# Mutating a nanobody against a putative iron utilization protein

The target is a putative iron utilization protein from Pseudomonadota: MNSPQSIHRVMHEIKRRKLKVVRVTDLTPLMRRITLQGPELAGFISLGTDDHVKLFFPQTPQEHAALEALTATSDKDAPRPPMRDYTPRRYDENSGELDIDFVLHGEGPAATWAAQAKPGQFLHIAGPRGSMVVPDMFDSYLLIGDETAIPSIARRLESLPANRAALVVVEVANQQEQQTFASAAQVDVIWIVRSEQNLVDVVRRLEMPEGKLYAWVATESGLSRKVRRVLLDEFGLEDDFVKAAGYWKLSDTEE

The starting nanobody, numbered sequentially along the chain: QVQLQESGGGLVQPGGSLRLSCAASGSISRISLQGWYRQAPGKQREQVATIMSGDRTDYADSVKGRFTISRDNAKNTVYLQMNSLKPEDTAVYYCNAERILNNGRIEESWGQGTQVTVSS

A model of the two together, with the target as the first chain:
């Protein structure tokens, strides 16, 4: 009698860490890998490929001081810096290093910080708060996203054993943003350029991978909902095995 | 490239039936849509029927209820069953396949066409 496997959440002790930038590596013109190091990384755990850590981007001296004085949120009156969720792309326990990949597009606090980041600077992070664990219970994977999803997609592909299949659709700003994924599995990747192809139209035309399928979508919030509807309504995929998330949101204040 | 081979055309009386076949070979991975188009003399080519992943079909209004598209994935073959044929169905019928490239663009392939003539 085999025990069933299931998708489940594991909660972690939330730790805040002050880390030092030790390397800055441009993977593509718009994707920057920032390698962080520090003794506080000992025991860092991230069990889910789509886990997030919070990064803190103080904008004022008061926000800087609050981060240096407190580990987190215990003082309601302390100023709170902008926070952004990022994928812990790779943790190497032997070197004590954590990689985080940044999209260098836009004017938000994270992109602005990443654009000027240099070795010797510090970054405060917290988490991950928990992991959504997807056990090795699927034959195939459908992974759909934009640049912000690439780190999570890459982690998933790296985790797959050889006898699995993945169909990947990535929307990017231009052809120079394409990357090579490492995987033991059979991986088929469609890279679309945002100005040339519509993501929803491409998804509608896919032939789904065979076998028990897990589908994962991470894009702008509105777009992720549209893709999810196509997967559920037009392809009839199992709702419990479709995860769609908005990783960012278009502004609704344009005038 | 996808190579397409049509068969099953011919001469038939009004009210009759024909079954067209289209066998696909070559680079058949990533075929996203297959279908049948037709072109009568002096007219533009028009869609007759298409089939996509999940057996999602679409038909021209002029053939709904009379024509049925189907496929056999084991044989890489698409069929068009044409019933209750009318003289206005007379045309060259072309098999079509669309393939999604690695950049999301569509590559079209066409058969050479098969003549269907409906005449008393």
């Amino acid at each position: 009698m085999n025990s069933p496997q299931s998708i489940h959440r594991v909660m972690h002790e939330i730790k805040r860490r002050k880390l030092k930038v030790v390397r800055v590596t441009d993977l593509t013109p718009l994707m920057r890998r920032i390698t962080l190091q520090g003794p506080e990384l000992a025991g860092f755990i991230s069990l889910g490929t789509d886990d997030h850590v919070k990064l803190f981007f103080p904008q004022t001296p008061q926000e800087h001081a609050a981060l240096e004085a407190l580990t987190a949120t215990s003082d309601k009156d302390a100023p709170r810096p902008p926070m952004r969720d990022y994928t812990p792309r790779r943790y190497d326990e032997n070197s004590g290093e954590l990689d985080i990949d940044f999209v260098l597009h836009g004017e938000g606090p994270a992109a602005t910080w990443a654009a000027q980041a240099k070795p010797g600077q510090f970054l405060h992070i917290a988490g991950p708060r928990g992991s959504m664990v997807v056990p090795d219970m699927f034959d195939s994977y459908l992974l759909i996203g934009d640049e912000t999803a690439i780190p999570s997609i890459a982690r998933r592909l790296e985790s797959l054993p050889a006898n699995r299949a993945a169909l990947v659709v990535v929307e990017v700003a231009n052809q120079q943003e394409q990357q090579t994924f490492a995987s033991a599995a059979q991986v088929d990747v469609i890279w679309i350029v945002r100005s040339e192809q519509n993501l929803v139209d491409v998804v509608r035309r896919l032939e789904m991978p065979e076998g028990k399928l897990y589908a994962w979508v991470a894009t702008e919030s509105g777009l992720s909902r549209k893709v999810r509807r196509v997967l559920l309504d037009e392809f009839g995929l199992e709702d419990d095995f479709v995860k769609a998330a908005g990783y960012w949101k278009l502004s609704d204040t344009e005038e | 490239q996808v190579q397409l081979q049509e068969s099953g055309g011919g001469l038939v009386q009004p009210g009759g039936s024909l079954r067209l076949s289209c066998a696909a070979s070559g680079s058949i991975s990533r075929i996203s849509l297959q279908g049948w188009y037709r072109q009568a003399p002096g007219k533009q080519r028009e869609q007759v029927a298409t089939i996509m992943s999940g057996d999602r079909t679409d038909y021209a209004d002029s053939v709904k209820g009379r024509f049925t598209i189907s496929r056999d994935n084991a044989k890489n073959t698409v069929y068009l069953q044409m019933n209750s044929l009318k003289p206005e169905d007379t045309a060259v019928y072309y098999c079509n396949a669309e393939r999604i490239l690695n950049n999301g663009r569509i590559e079209e392939s066409w058969g050479q066409g098969t003549q269907v003539t409906v005449s008393s």

All structures and binding effects here are computed, and none has been measured.

## Trial 1: Met52Tyr and Asn102Phe

The binder gets tyrosine in place of Met52 (CDR2) and phenylalanine in place of Asn102 (CDR3). Met52 rests against target Arg205, while Asn102 forms a backbone hydrogen bond with target strand residue Trp191.

The pair leaves the predicted hold far looser than that of the starting design, which remains the reference. No reliable pose emerges. Either ring might disturb the fit, but their effects can't be separated.

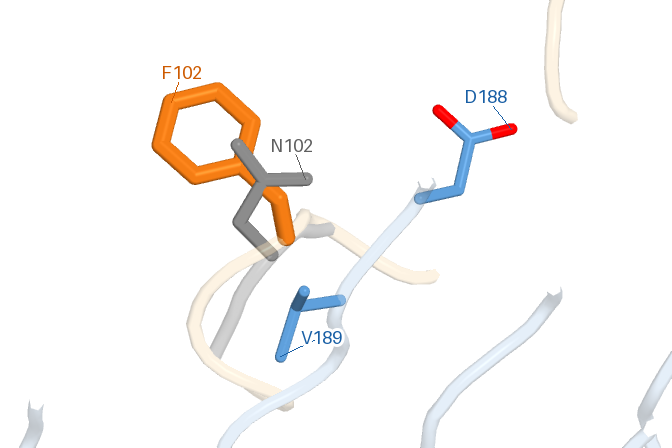
Asn102Phe near target Asp188 and Val189, with the old side chain gray, the new one orange and target residues blue. Throughout, dashed lines are the polar contacts of just the one model drawn; a bond that most other predictions lack is treated as absent in the text.

## Trial 2: Gln34Thr and Ser53Asn

Threonine replaces Gln34 (CDR1), which has no steady target contact. Asparagine replaces Ser53 (CDR2), which hydrogen-bonds to target Glu207.

Predicted binding is better, and this becomes the reference. Thr34 makes no steady contact either, and Asn53 only grazes target Arg204, Glu234 and Phe235. Binder Ser32 takes over the Glu207 hydrogen bond, while Ser32 and Met52 ease off target Arg205 and Arg56 loses its bond to the Arg204 backbone. The binder seems to resettle, though neither mutation can be credited alone.

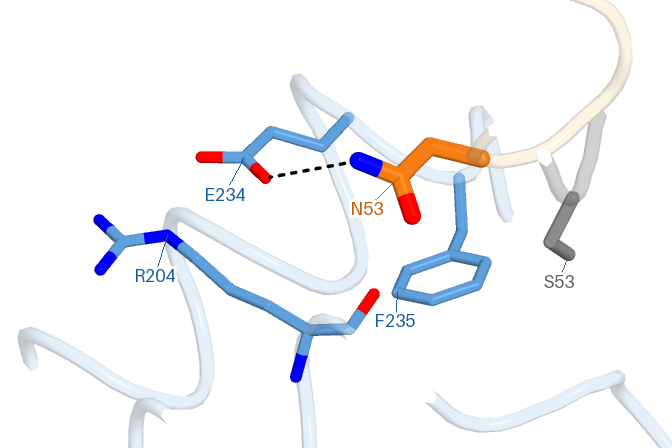
Ser53Asn near target Arg204, Glu234 and Phe235, with the old binder overlaid on the new pose.

## Trial 3: Ser29Phe

Next is phenylalanine in place of CDR1's Ser29, which brushes target Asp188.

The predicted takeaway: binding deteriorates, so the reference stays. Phe29 finds no steady partner, suggesting that in this setting it adds bulk with nothing in return.

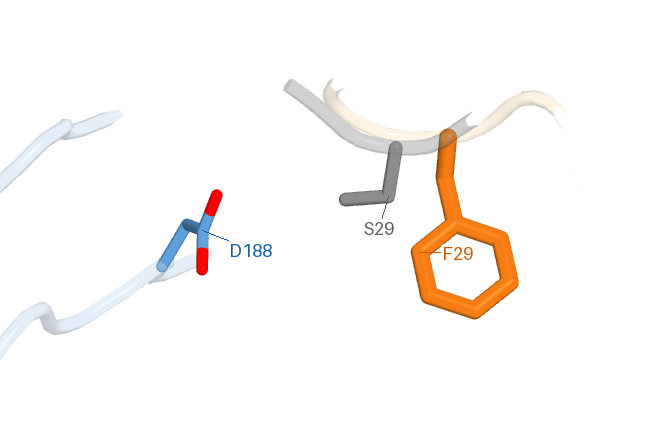
Ser29Phe beside target Asp188.

## Trial 4: Ser32Glu

Glutamate replaces CDR1's Ser32, the hydrogen-bond partner of target loop residue Glu207.

This sequence is predicted to bind far more loosely and is dropped. It has no convincing pose. Repulsion is a likely reason, since a carboxylate would now face another carboxylate.

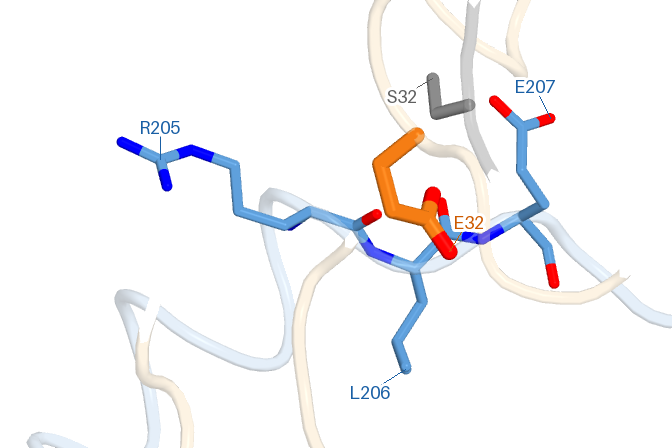
Ser32Glu overlaid on the reference pose, near target Arg205, Leu206 and Glu207.

## Trial 5: Arg105His

Histidine takes the place of CDR3's Arg105, which in the reference only skims target Gln197.

The mutation is expected to weaken binding and isn't kept. Yet His105 hydrogen-bonds to Gln197, binder Asn53 bonds to the target's Leu206 backbone, and binder Arg56 gains a salt bridge with target Glu234. These contacts don't explain the decline.

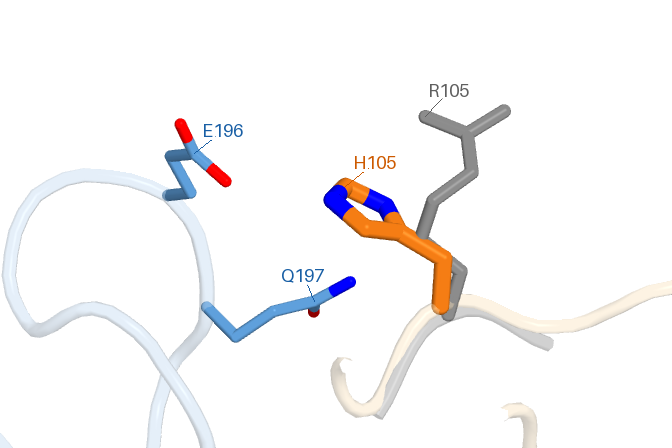
Arg105His beside target Glu196 and Gln197.

## Trial 6: Ser29Asp

Now aspartate replaces binder Ser29, at the fringe of target Asp188.

Honestly, this mutant looks like a big step backward in the predictions, and the reference stands. Its pose is uncertain, plausibly because the new negative charge repels Asp188.

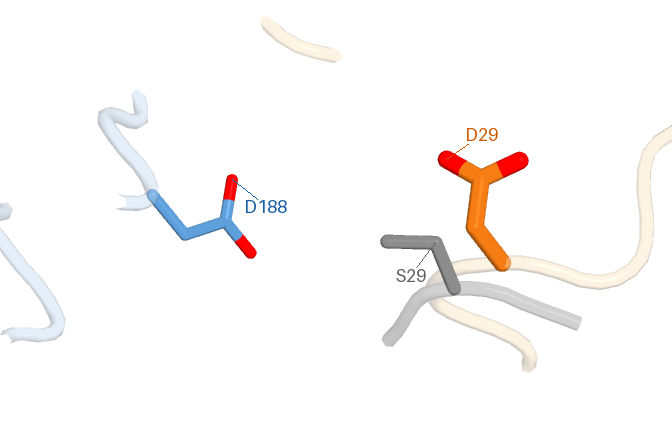
Ser29Asp beside target Asp188.

## Trial 7: Ser29Tyr and Asn103Pro

Tyrosine replaces Ser29, near target Asp188, and proline replaces CDR3's Asn103, which lightly contacts target Ile190, Trp191, Ile192 and Gln197.

The pair leaves the modelled hold far looser and is discarded. No dependable pose is found. Proline could distort the backbone next to Asn102's bond with Trp191, though the tyrosine may also contribute.

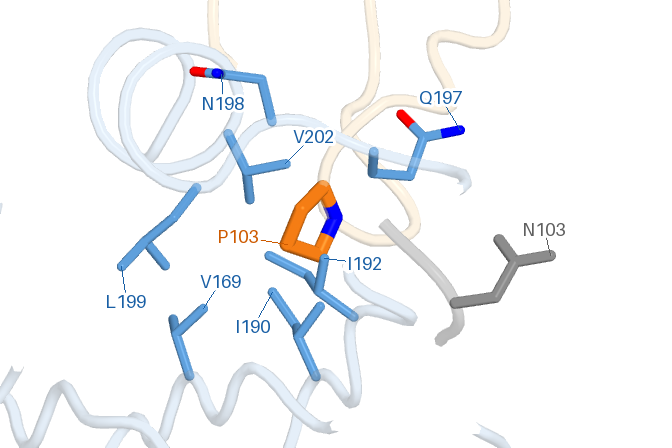
Asn103Pro overlaid on the reference pose, near target Ile190, Ile192, Gln197 and Val202.

## Trial 8: Arg30Lys

Lysine goes in place of CDR1's Arg30, which forms a salt bridge with target Asp188 and lies against Ile190.

Predicted binding is far worse than the reference's, so arginine stays. The variant has no trustworthy pose. Charge alone apparently isn't enough: arginine's flat guanidinium group offers reach and hydrogen-bond geometry that lysine can't copy.

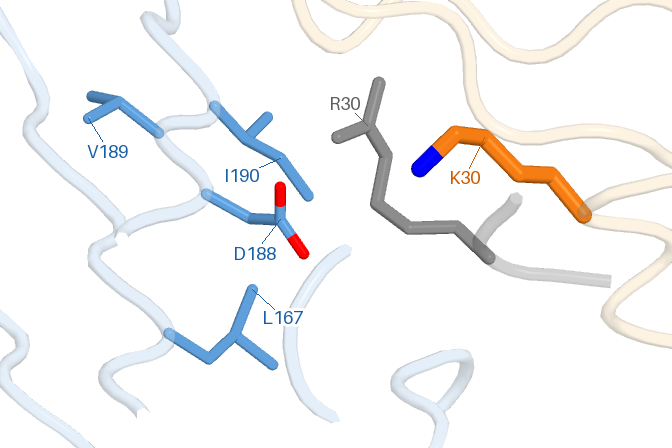
Arg30Lys near target Leu167, Asp188, Val189 and Ile190.

## Trial 9: Met52Arg

Arginine replaces binder Met52, by now only in faint contact with target helix residue Arg205.

Here the prediction is that binding improves, giving a new reference. Arg52 sits close to Arg205, positive beside positive. Arginines can stack despite their charge, but the contacts offer no clear explanation for the gain.

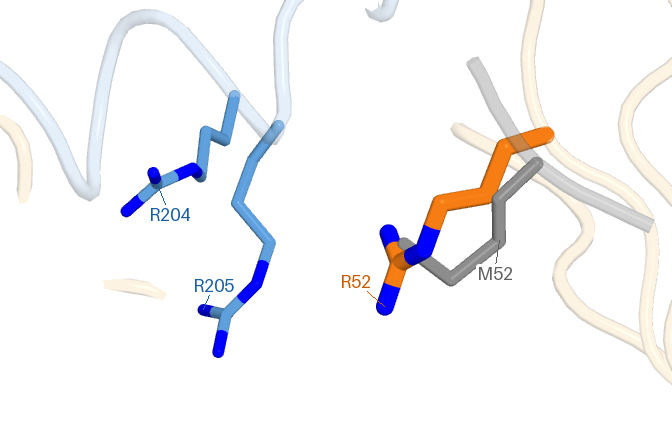
Met52Arg beside target Arg204 and Arg205.

## Trial 10: Arg52Met and Asn103Gln

Methionine returns in place of Arg52, next to target Arg205. Glutamine replaces Asn103, which still grazes target Ile190 through Ile192 and Gln197.

This sequence is computed to bind far more loosely, and the reference is unchanged. No credible pose appears. Met52 supported a pose in trial 2's otherwise identical design, so suspicion falls on Gln103, perhaps too long for this spot.

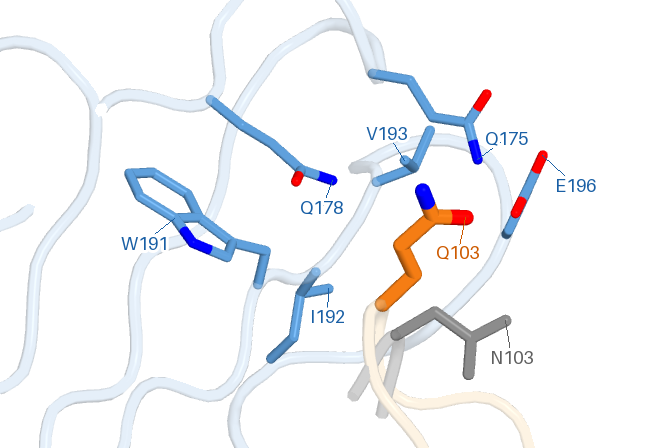
Asn103Gln near target Trp191, Ile192, Val193 and Glu196.

## Trial 11: Leu101Lys and Ile106Arg

In CDR3, lysine replaces Leu101, which brushes target Ile190, and arginine replaces Ile106, which leans on target Arg205.

Together they are expected to weaken binding greatly, and neither is kept. The pose is unresolved. Both trade a hydrophobic side chain for a positive one, and either could spoil the packing.

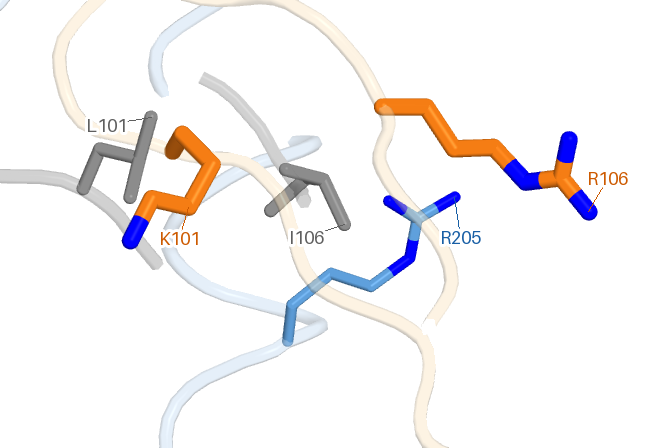
Leu101Lys and Ile106Arg overlaid on the reference pose, with target Arg205.

## Trial 12: Ser32Asp

Aspartate replaces binder Ser32, still hydrogen-bonded to target Glu207.

As modelled, this looks like a major step backward, so serine stays. Like glutamate, the shorter acid yields no reliable pose, which points to charge more than length.

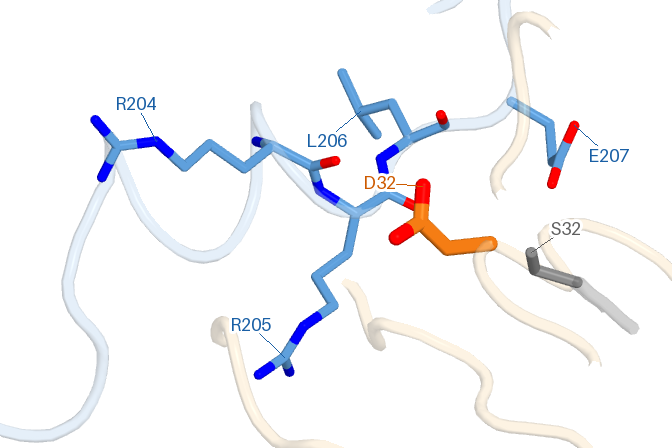
Ser32Asp overlaid on the reference pose, near target Arg204 through Glu207.

## Trial 13: Arg56Tyr and Gly104Leu

Tyrosine replaces CDR2's Arg56, which contacts target Glu234 and hydrogen-bonds to its backbone. Leucine replaces CDR3's Gly104, which skims target Ile190 through Ile192, Gln197 and Val202.

The predicted hold is far looser, and the reference stands. With no convincing pose, the cause could be lost charge near Glu234, crowding where glycine sat, or both.

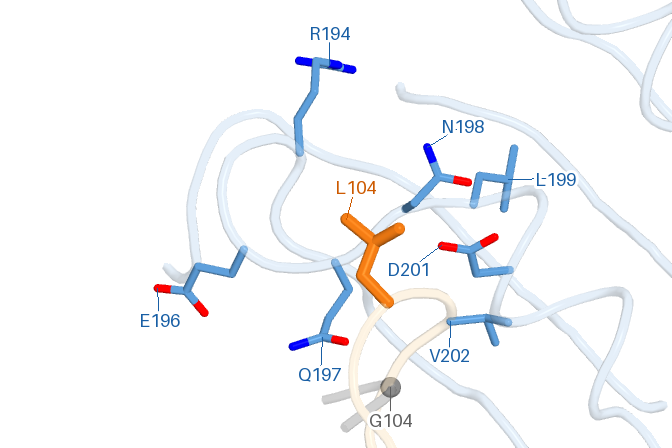
Gly104Leu overlaid on the reference pose, near target Glu196, Gln197 and Val202.

## Trial 14: Ser29Phe and Asn53Met

Phenylalanine replaces Ser29, currently without a steady target contact. Methionine replaces Asn53, which now lies against target Met208 and Phe235.

Predicted binding is better than the reference's, and both mutations carry forward. Phe29 rests on target Asp188, while Met53 contacts Glu207, Met208 and Phe235. Binder Arg56 shifts its backbone hydrogen bond from target Glu234 to Arg204, and Arg30 loses some packing against Asp188.

Methionine plausibly suits the greasy Met208 and Phe235 patch. Phe29 alone was unfavorable in trial 3, but that was before Arg52 arrived, so its share here is unclear.

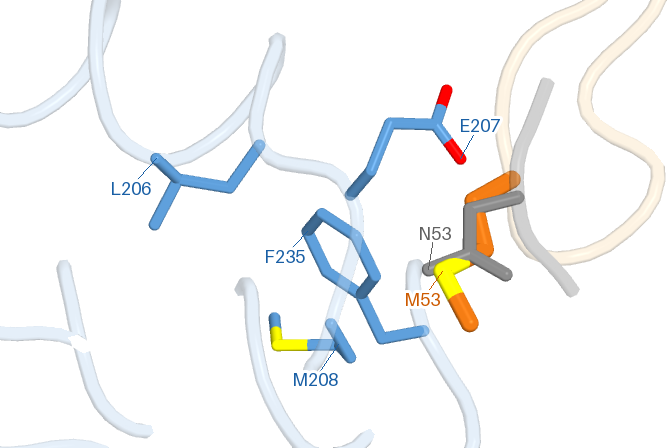
Asn53Met among target Leu206, Glu207, Met208 and Phe235.

## Trial 15: Asn102Tyr and Ile106Leu

Tyrosine replaces Asn102, backbone-bonded to target Trp191, and leucine replaces Ile106, which rests on target Arg205.

The computed takeaway is that binding deteriorates sharply, so both are dropped. No dependable pose emerges. A ring at binder position 102 also featured in trial 1, but neither trial isolates it.

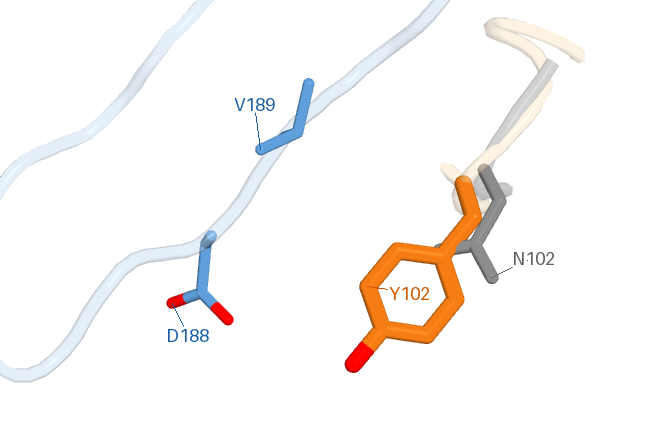
Asn102Tyr near target Asp188 and Val189.

## The resulting design

The best design comes from trial 14 and carries Phe29, Thr34, Arg52 and Met53. It has a confidently modelled interface and is predicted to bind far better than the start.

Its sequence: QVQLQESGGGLVQPGGSLRLSCAASGSIFRISLTGWYRQAPGKQREQVATIRMGDRTDYADSVKGRFTISRDNAKNTVYLQMNSLKPEDTAVYYCNAERILNNGRIEESWGQGTQVTVSS

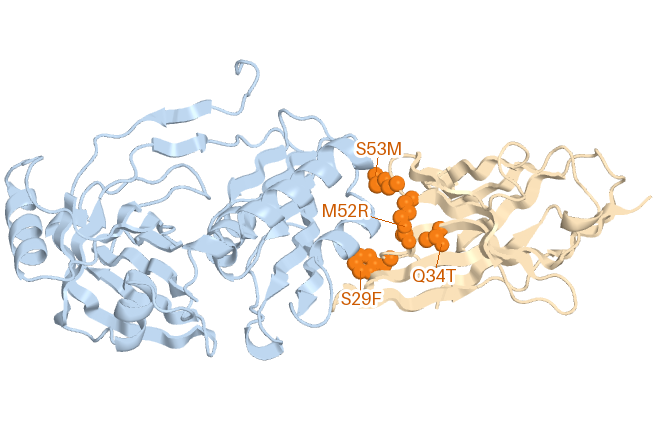
The final complex, with the target pale blue, the binder pale orange and the changed side chains as orange spheres.

## What this target wants

Along the target's strand, the predictions favor arginine over lysine at binder position 30, where it pairs with Asp188, bonds to the Val189 backbone and covers Ile190. Binder Asn102 supplies the backbone bond to Trp191.

Around target Arg205, they favor Arg52, with hydrophobic Ile100 and Ile106 alongside. Target Glu207 takes a hydrogen bond from small, neutral Ser32 and a salt bridge from framework Arg71. Hydrophobic Met53 covers target Met208 and Phe235, while Arg56 pairs with Glu234.

The predictions argue against acids at binder positions 29 and 32, both near target carboxylates, and against histidine at 105. Phe29 appears to depend on its context. Be wary of bulk, proline or added charge at positions 101 to 104 and 106, though that evidence comes from paired mutations.